Biochemist: The target is a bacterial cytidyltransferase-like domain-containing protein: MIVVAVSGGFDPLHVGHLRSIKEAAKLGDKFMVILTRDDQLIQKKGYCFMPYEERKEILESIEGVDIVVPNVDAGITSNESLKYYRPDIFAKGGDRTEDNMPEIEKTTCKKIGCKIVYGVGGEKIQSSSWLVKKSTEQRNKVLVTAK

The starting binder is this nanobody, numbered sequentially: EVQLVESGGGLVQPGGSLRLSCAASGFTFDDSDAIHWVRRAPGKGEELVARLLLFNGSTYYADSVKGRFTISADISKNTAYLQMNSLRVEDTAVYYCARTSITDYDAATGLRFDHWGQGTLVTVSS

In silico complex, binder last:
Amino acid sequence: MIVVAVSGGFDPLHVGHLRSIKEAAKLGDKFMVILTRDDQLIQKKGYCFMPYEERKEILESIEGVDIVVPNVDAGITSNESLKYYRPDIFAKGGDRTEDNMPEIEKTTCKKIGCKIVYGVGGEKIQSSSWLVKKSTEQRNKVLVTAK
Amino acid sequence: EVQLVESGGGLVQPGGSLRLSCAASGFTFDDSDAIHWVRRAPGKGEELVARLLLFNGSTYYADSVKGRFTISADISKNTAYLQMNSLRVEDTAVYYCARTSITDYDAATGLRFDHWGQGTLVTVSS
């Protein structure tokens, strides 16, 4: 039995996330999402768009997702979560490569026998942060032009 | 009523073996559960001894017990076990079974132990 994990905030979820999840799920028999907490999102990007419980419920509704668990790290990595949950494959999407991935996560995956698979879901086509920024810019244009 | 009941403790000589049991009632162990064995020695704080994730069968062991202790579960009996071999005097402690639902979240601590047993005493002495 092969357990595949992804980690992320999914805040908000977008089509790029769905494509990555569907591709990652094919790598194994069970699929786990290690979901970033609200406080970690605030530390990482300065805001939390959608509360943890809502993000969890949405992710649990995706076909192929078997379980959604909290990230247990004190900081913004998934290092302690990887030690705790011990998946067989840790799937990374978008522009993640061996060269730009945190060294501590690579070291931990080696220690626990977890294979890292890069580039899942193809090239990055969307960003949660970009969607939030774009919506704010669109609203500001409307408010300014209305005088 | 949700309960965890430990059993199998007792007096044993150094080098001996014991098997602790943790029987659950009022709920059924499933893939969302993580089962822990925690011990408290006289004059010491709590130490996580072993953990079993039912989702994937993965285990954790404290360095002090690696190679000597084995955590397991029999879902058909709704019971978890701690097999303790090559026991040492420093293993003397009250051993507790604790359960976490790994799908639950507490903003202050992330995961939390929501059910504890009463403990079973293990004494390793000549």
């Amino acid at each position: 039995m092969i357990v595949v994990a992804v980690s992320g905030g999914f805040d908000p979820l977008h089509v790029g996330h769905l494509r990555s999840i569907k591709e990652a799920a094919k790598l194994g028999d069970k699929f786990m999402v290690i979901l970033t907490r609200d406080d970690q999102l605030i530390q990482k990007k300065g805001y939390c768009f959608m509360p943890y419980e809502e993000r969890k419920e949405i992710l649990e509704s995706i076909e192929g997702v078997d379980i959604v668990v909290p990230n247990v790290d004190a900081g913004i990595t998934s290092n302690e979560s990887l030690k705790y949950y011990r998946p067989d494959i840790f799937a990374k999407g978008g522009d993640r490569t061996e060269d730009n991935m945190p060294e501590i996560e690579k070291t931990t995956c080696k220690k626990i026998g977890c294979k890292i698979v890069y580039g899942v879901g193809g090239e990055k086509i969307q960003s949660s942060s970009w969607l939030v920024k774009k919506s704010t810019e669109q609203r500001n244009k409307v408010l300014v032009t209305a005088k | 009523e949700v309960q965890l009941v430990e059993s199998g403790g007792g007096l044993v000589q150094p080098g001996g073996s014991l098997r602790l049991s943790c029987a659950a009632s009022g709920f059924t162990f499933d893939d969302s559960d993580a089962i822990h064995w925690v011990r408290r020695a006289p004059g010491k704080g709590e130490e996580l001894v072993a953990r079993l994730l039912l989702f994937n069968g993965s285990t954790y062991y404290a360095d002090s017990v690696k190679g000597r202790f084995t955590i397991s579960a029999d879902i058909s009996k709704n019971t978890a076990y701690l097999q303790m071999n090559s026991l040492r005097v420093e293993d003397t402690a009250v051993y507790y079974c604790a359960r976490t639902s790994i799908t639950d979240y507490d903003a202050a601590t992330g995961l939390r132990f929501d059910h504890w047993g009463q403990g079973t005493l293990v004494t390793v002495s000549s």

Structural biologist: Every structure and binding outcome here is a computational prediction, and none comes from an assay.

Biochemist: Assume the first round introduces Arg51→Tyr, Asn56→Phe and Asp104→Ser into the binder. Is binding predicted to drop?

Structural biologist: No, it's predicted to rise, so this becomes the baseline, our best design so far. In CDR2, Tyr51 keeps arginine's packing and backbone hydrogen bond at target Tyr84 and adds a bond to the Lys83 backbone. Phe56 trades hydrogen bonds to the target's Tyr85 and Arg86 backbone for a largely hydrophobic patch: Met1, Val3, Lys30, Met32 and Ile67. Meanwhile, binder Phe55 loses target Val3 and Met32, and binder Asp31 loses its salt bridge to target Lys30. Position 104 only grazes target Pro70 either way. No single edit can take the credit yet.

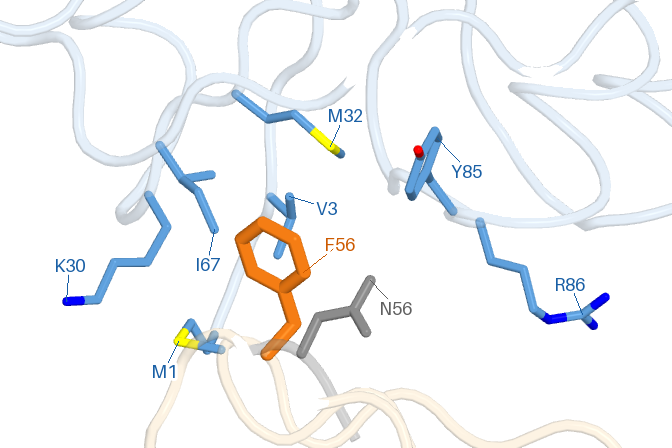
Asn56→Phe, with the old side chain gray, the new one orange, and target residues including Val3, Met32 and Arg86 blue. Here and below, any dashes link polar atoms that lie close in one sampled model; the text follows the consensus of the predictions, so the two can differ.

Biochemist: Give me a call on reverting with Tyr51→Arg: keep, cut, or indifferent?

Structural biologist: Cut; predicted binding worsens sharply. Arginine still engages target Tyr84, but the hydrogen bond to the Lys83 backbone goes, as does one that round one added between binder Thr59's backbone and target Arg86. That suggests tyrosine matters to the earlier gain.

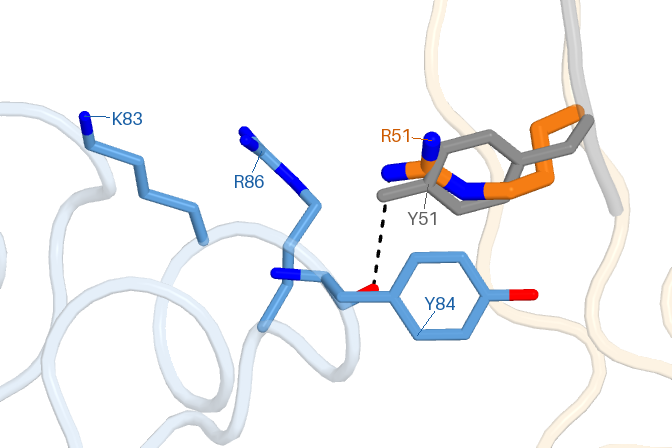
Tyr51→Arg beside target Lys83, Tyr84 and Arg86.

Biochemist: If we make Tyr51→Trp, do we lose affinity?

Structural biologist: Yes, predicted affinity falls steeply. No reliable pose emerges, so I can't describe new contacts. Tryptophan is bulkier and lacks tyrosine's hydroxyl, which may leave it ill-suited to the target backbone at Lys83 and Tyr84.

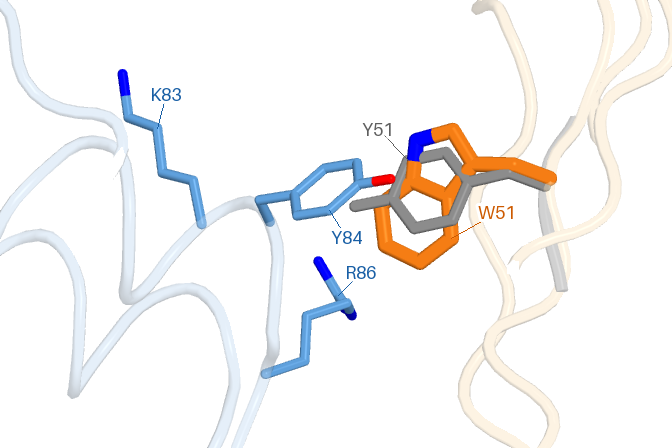
Tyr51→Trp with target Lys83, Tyr84 and Arg86.

Biochemist: Does combining Tyr51→Arg, Ser101→Asp and Tyr105→Glu retain, exceed, or fall short of baseline binding?

Structural biologist: It's predicted to fall far short, and its placement is uncertain. In the baseline, Ser101 has no stable contact, while Tyr105 lies against target Arg37, Tyr52 and Pro70 and hydrogen-bonds to Asp39. Arg51 is already costly alone, so this round can't judge the acidic edits.

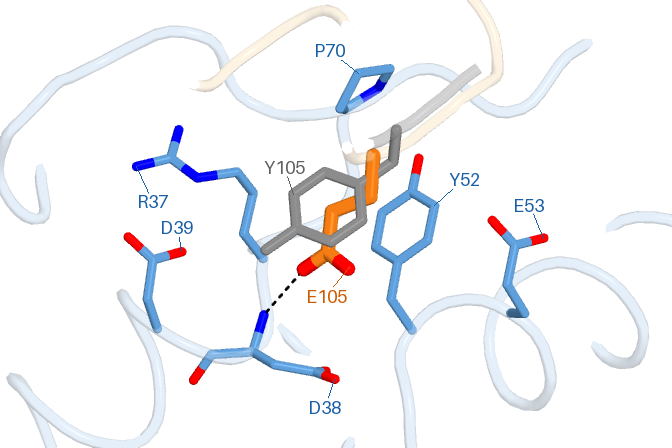
Tyr105→Glu among target Arg37, Asp39, Tyr52 and Pro70.

Biochemist: Quick question: does Ala107→Phe make it bind better?

Structural biologist: Yes, modelled binding goes up, and Phe107 joins the baseline. Alanine at this CDR3 position makes no lasting contact, whereas the ring reaches target Tyr84, taking over from binder Leu111. Neighboring Ala108 also gains contact with target Val72. Covering more nonpolar surface plausibly explains the gain.

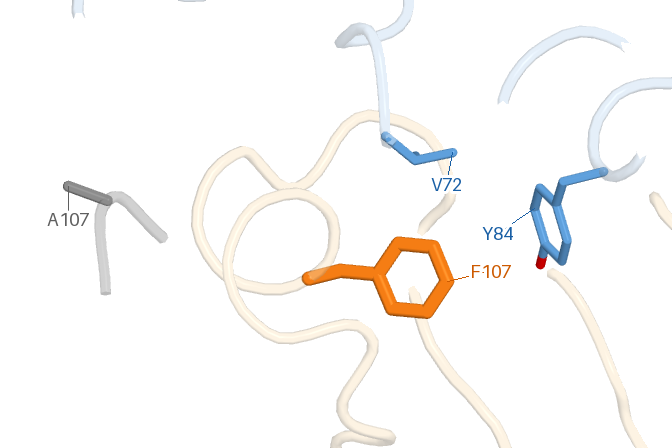
Ala107→Phe near target Val72 and Tyr84, with the old binder laid onto the new pose.

Biochemist: With Tyr105→Glu alone, is the binder stronger or weaker than that baseline?

Structural biologist: Weaker, by prediction. Glutamate preserves the contacts with target Arg37 and Tyr52 and a hydrogen bond to the Asp38 backbone. However, it puts a negative charge close to target Asp38 and Asp39, so repulsion is the likely cost.

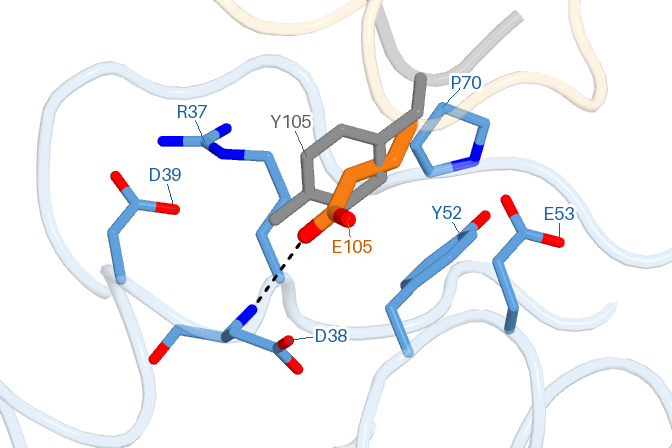
Tyr105→Glu beside target Arg37, Asp38, Asp39 and Tyr52.

Biochemist: Suppose Ser101→Asp goes in by itself. Is binding expected to drop?

Structural biologist: Yes, it's expected to drop. Neither residue touches the target consistently, but binder Tyr105 loses its bond to target Asp38, and binder Phe107 and Ala108 leave target Tyr84 and Pro70, respectively. I'd infer an indirect effect on how CDR3 sits.

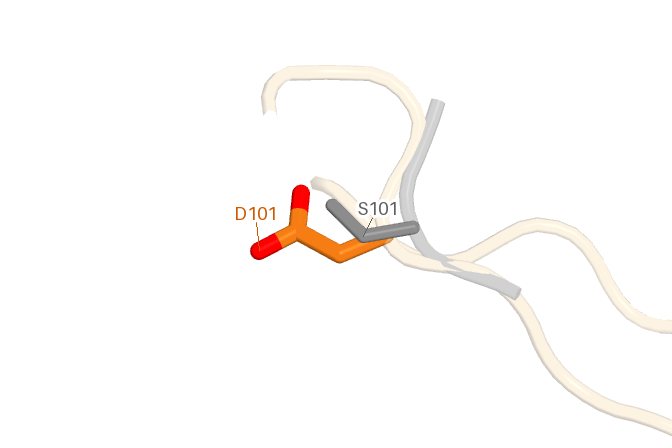
Ser101→Asp, with no target residue close enough to draw.

Biochemist: What's your call on Tyr51→Arg, Ile102→Phe and Phe107→Ala together: keep, cut, or indifferent?

Structural biologist: Cut; computed binding is far worse. Arg51 again misses target Lys83, and Ala107 gives up target Tyr84. Phe102 keeps target Val69 and reaches Pro70, Tyr84 and Tyr85, but both it and binder Thr103 lose target Ile67. With two helpful edits undone, Phe102's own effect is unclear.

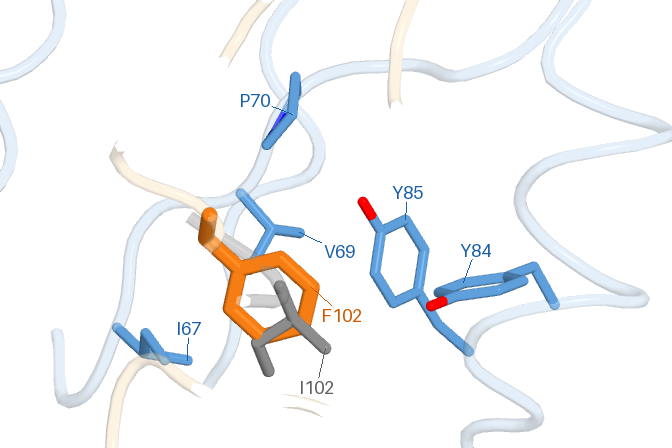
Ile102→Phe among target Ile67, Val69, Pro70, Tyr84 and Tyr85.

Biochemist: Would Phe55→Asn cost us affinity?

Structural biologist: Yes, predicted affinity falls a long way. Phenylalanine rests against target Asp66 and Ile67, while asparagine only brushes Ile67, and binder Ile102 loses that residue too. A small polar side chain seems a poor cover for this hydrophobic spot.

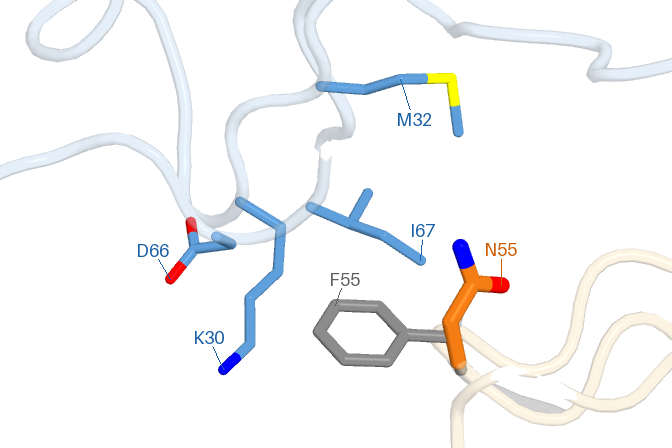
Phe55→Asn near target Lys30, Met32, Asp66 and Ile67.

Biochemist: Does Tyr51→Val match, exceed, or fall short of the baseline?

Structural biologist: It falls short in the prediction. Valine hardly reaches target Tyr84, giving up tyrosine's packing there and on Arg86, along with the hydrogen bonds to the target backbone. It probably lacks the length for this site, and its side chain has no hydrogen-bond donor.

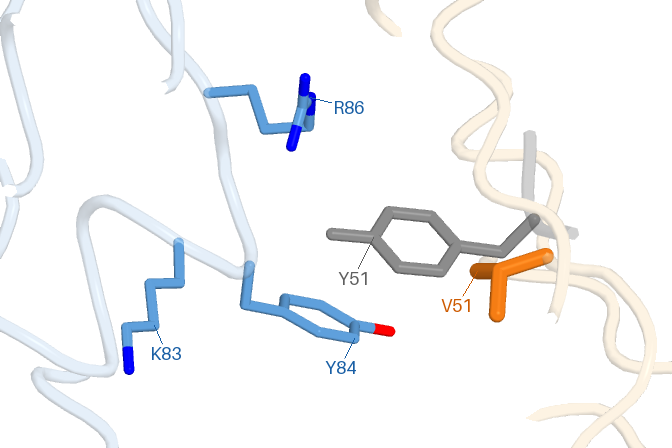
Tyr51→Val beside target Lys83, Tyr84 and Arg86.

Biochemist: Does Ala108→Lys improve binding?

Structural biologist: No, it's predicted to bind worse. Alanine nestles against target Pro70 and Val72, while lysine finds no steady partner. That nonpolar surface appears to suit a methyl group better than a long, charged chain.

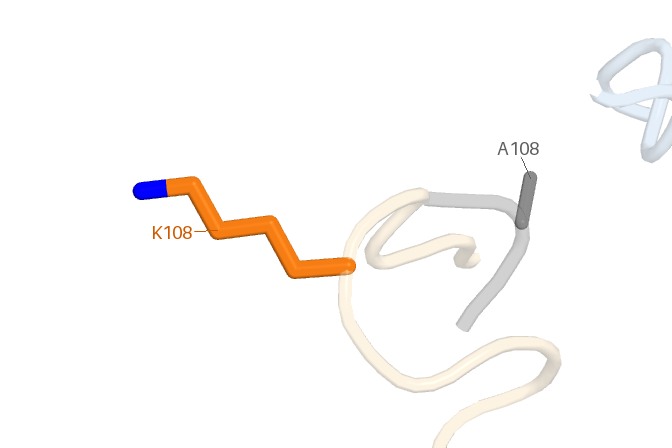
Ala108→Lys, with the old binder laid onto the new pose and no target residue near enough to draw.

Biochemist: Is the Ser104→Trp variant stronger or weaker than the baseline?

Structural biologist: It's computed to be weaker. Like serine, tryptophan only skims target Pro70. Binder Phe107 cedes target Tyr84 to binder Leu111, and Ala108 comes away from target Pro70 and Val72. The bulk may disturb the loop while adding little itself.

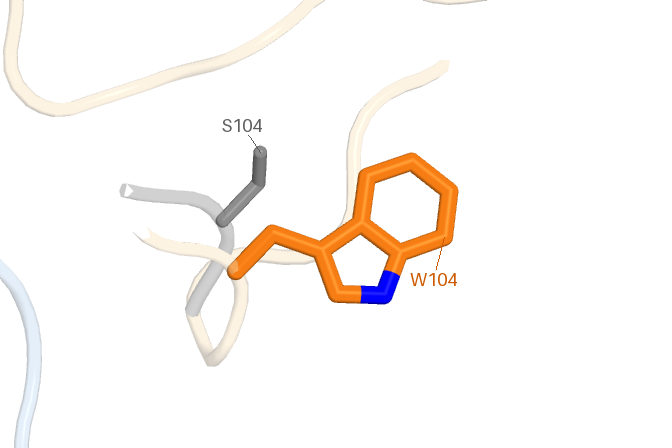
Ser104→Trp, with no target residue within drawing range.

Biochemist: Assume we introduce Thr103→Leu. Is binding predicted to drop?

Structural biologist: No, it's predicted to stay about level, and the baseline keeps threonine. Either side chain leans on target Ile67, so extra hydrophobicity seems to buy little here. A new contact between binder Thr109 and target Arg37 brings no evident benefit.

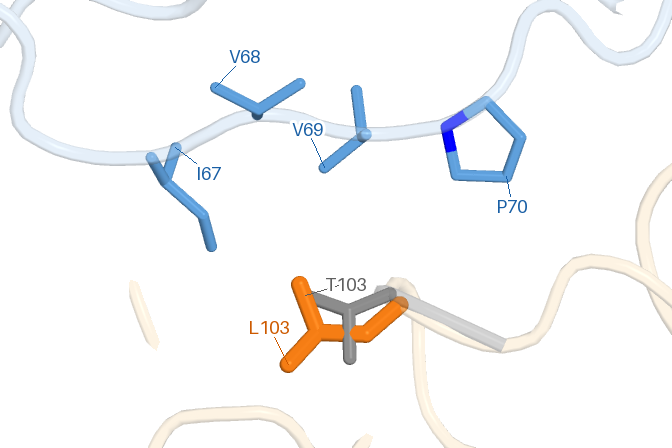
Thr103→Leu alongside target Ile67, Val68, Val69 and Pro70.

Biochemist: Give me a call on Tyr51→Arg alone, now with Phe107 present: keep, cut, or indifferent?

Structural biologist: Cut; predicted binding is much worse. Arginine holds target Tyr84 but loses the Lys83 backbone bond and the Arg86 packing. It fares worse than valine despite touching more, so contacts aren't the whole explanation. Its positive charge may be unwelcome near target Lys83 and Arg86.

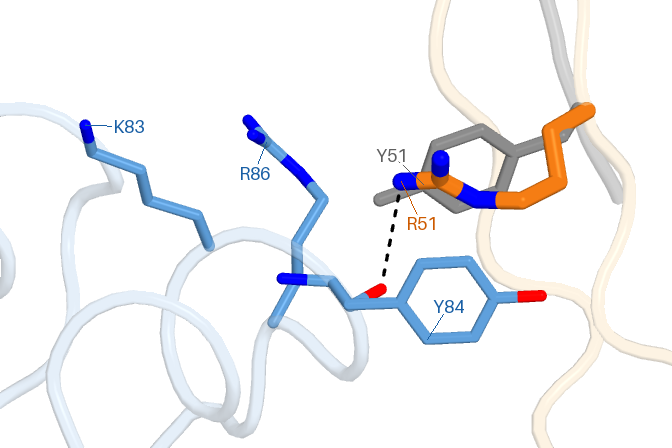
Tyr51→Arg with target Lys83, Tyr84 and Arg86.

Biochemist: If we make Phe56→Gly, do we lose affinity?

Structural biologist: No, we're predicted to gain it, and Gly56 enters the baseline. The ring's packing against target Val3, Lys30, Met32 and Ile67 disappears, but binder Phe55 recovers Val3 and Met32, and binder Asp31 regains its salt bridge to target Lys30. Those are the contacts lost in round one. The adjacent phenylalanines may compete for one patch, with glycine giving Phe55 room to settle.

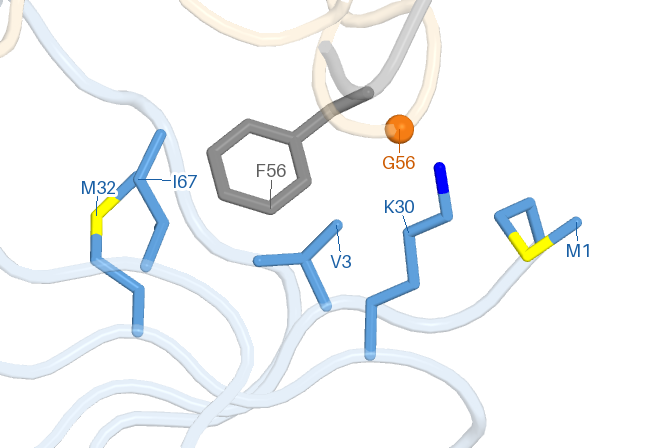
Phe56→Gly near target Met1, Val3, Lys30, Met32 and Ile67.

Biochemist: Does Ile102→Trp retain, exceed, or fall short of this baseline's binding?

Structural biologist: Its modelled binding falls far short. Isoleucine sits against target Ile67, Val69 and Tyr85. Tryptophan adds target Pro70 and Tyr84 but abandons Ile67, as does binder Thr103. Phe102 shows the same shift, suggesting that large rings here pull the loop off target Ile67.

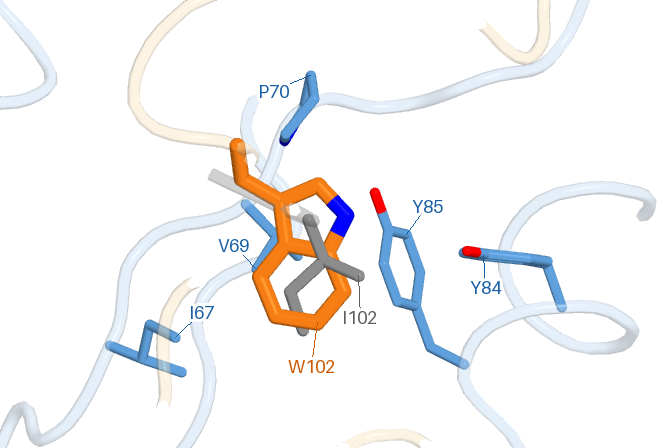
Ile102→Trp among target Ile67, Val69, Pro70, Tyr84 and Tyr85.

Biochemist: Quick question: does Arg112→Asp help it bind?

Structural biologist: No, predicted binding stays about the same, so Arg112 remains. Neither residue makes a persistent target contact, which probably explains why reversing the charge is tolerated. Binder Phe107 loses touch with target Val72 at no apparent cost.

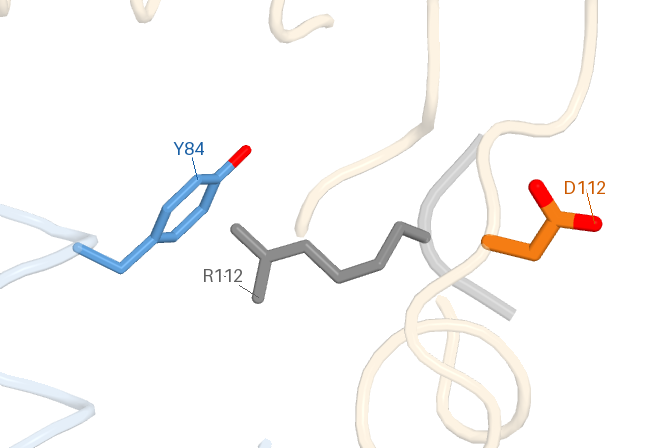
Arg112→Asp with target Tyr84.

Biochemist: Is a variant with Phe55→Trp, Ile102→Trp and Thr103→Trp stronger or weaker than the baseline?

Structural biologist: Far weaker, by prediction, with no dependable pose to inspect. The original residues all meet at target Ile67, so crowding is plausible. But Trp102 is very damaging alone, and I can't assign blame to the other edits.

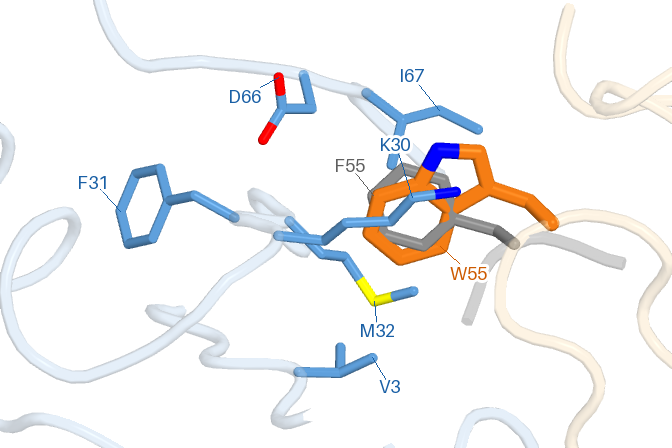
Phe55→Trp with target Val3, Lys30, Phe31, Met32, Asp66 and Ile67.

Biochemist: Which design comes out best overall?

Structural biologist: The one carrying Arg51→Tyr, Asn56→Gly, Asp104→Ser and Ala107→Phe, although the serine edit is never assessed alone. It's predicted to bind far better than the start, with a confidently modelled interface.

Its sequence is: EVQLVESGGGLVQPGGSLRLSCAASGFTFDDSDAIHWVRRAPGKGEELVAYLLLFGGSTYYADSVKGRFTISADISKNTAYLQMNSLRVEDTAVYYCARTSITSYDFATGLRFDHWGQGTLVTVSS

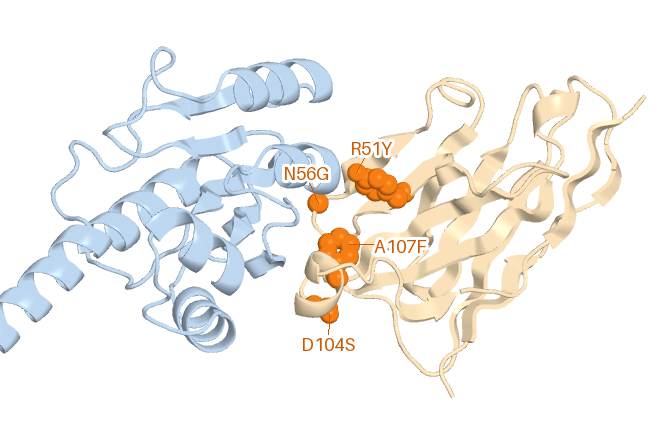
The whole final complex, with the target pale blue, the binder pale orange, and side chains that differ from the start as orange spheres.

Biochemist: So what does this target want from a binder?

Structural biologist: The predictions favor well-fitted hydrophobic contacts supported by hydrogen bonds. Along the target's Lys83 to Arg86 stretch, they prefer binder Tyr51, which both packs and bonds to the backbone, over arginine, valine or tryptophan. On the target's Val3, Met32 and Ile67 patch, they favor binder Phe55 with glycine beside it instead of another ring, an arrangement that also lets binder Asp31 pair with target Lys30.

In CDR3, they favor branched, aliphatic Ile102 against target Ile67 and Val69, aromatic Phe107 against target Tyr84, and small Ala108 against target Pro70 and Val72. Binder position 103 tolerates leucine, and 112 tolerates aspartate. They argue against a small polar residue at binder position 55, tryptophan at 102 or 104, lysine at 108, and negative charge at 101 or at 105, which faces the target's Asp38 and Asp39.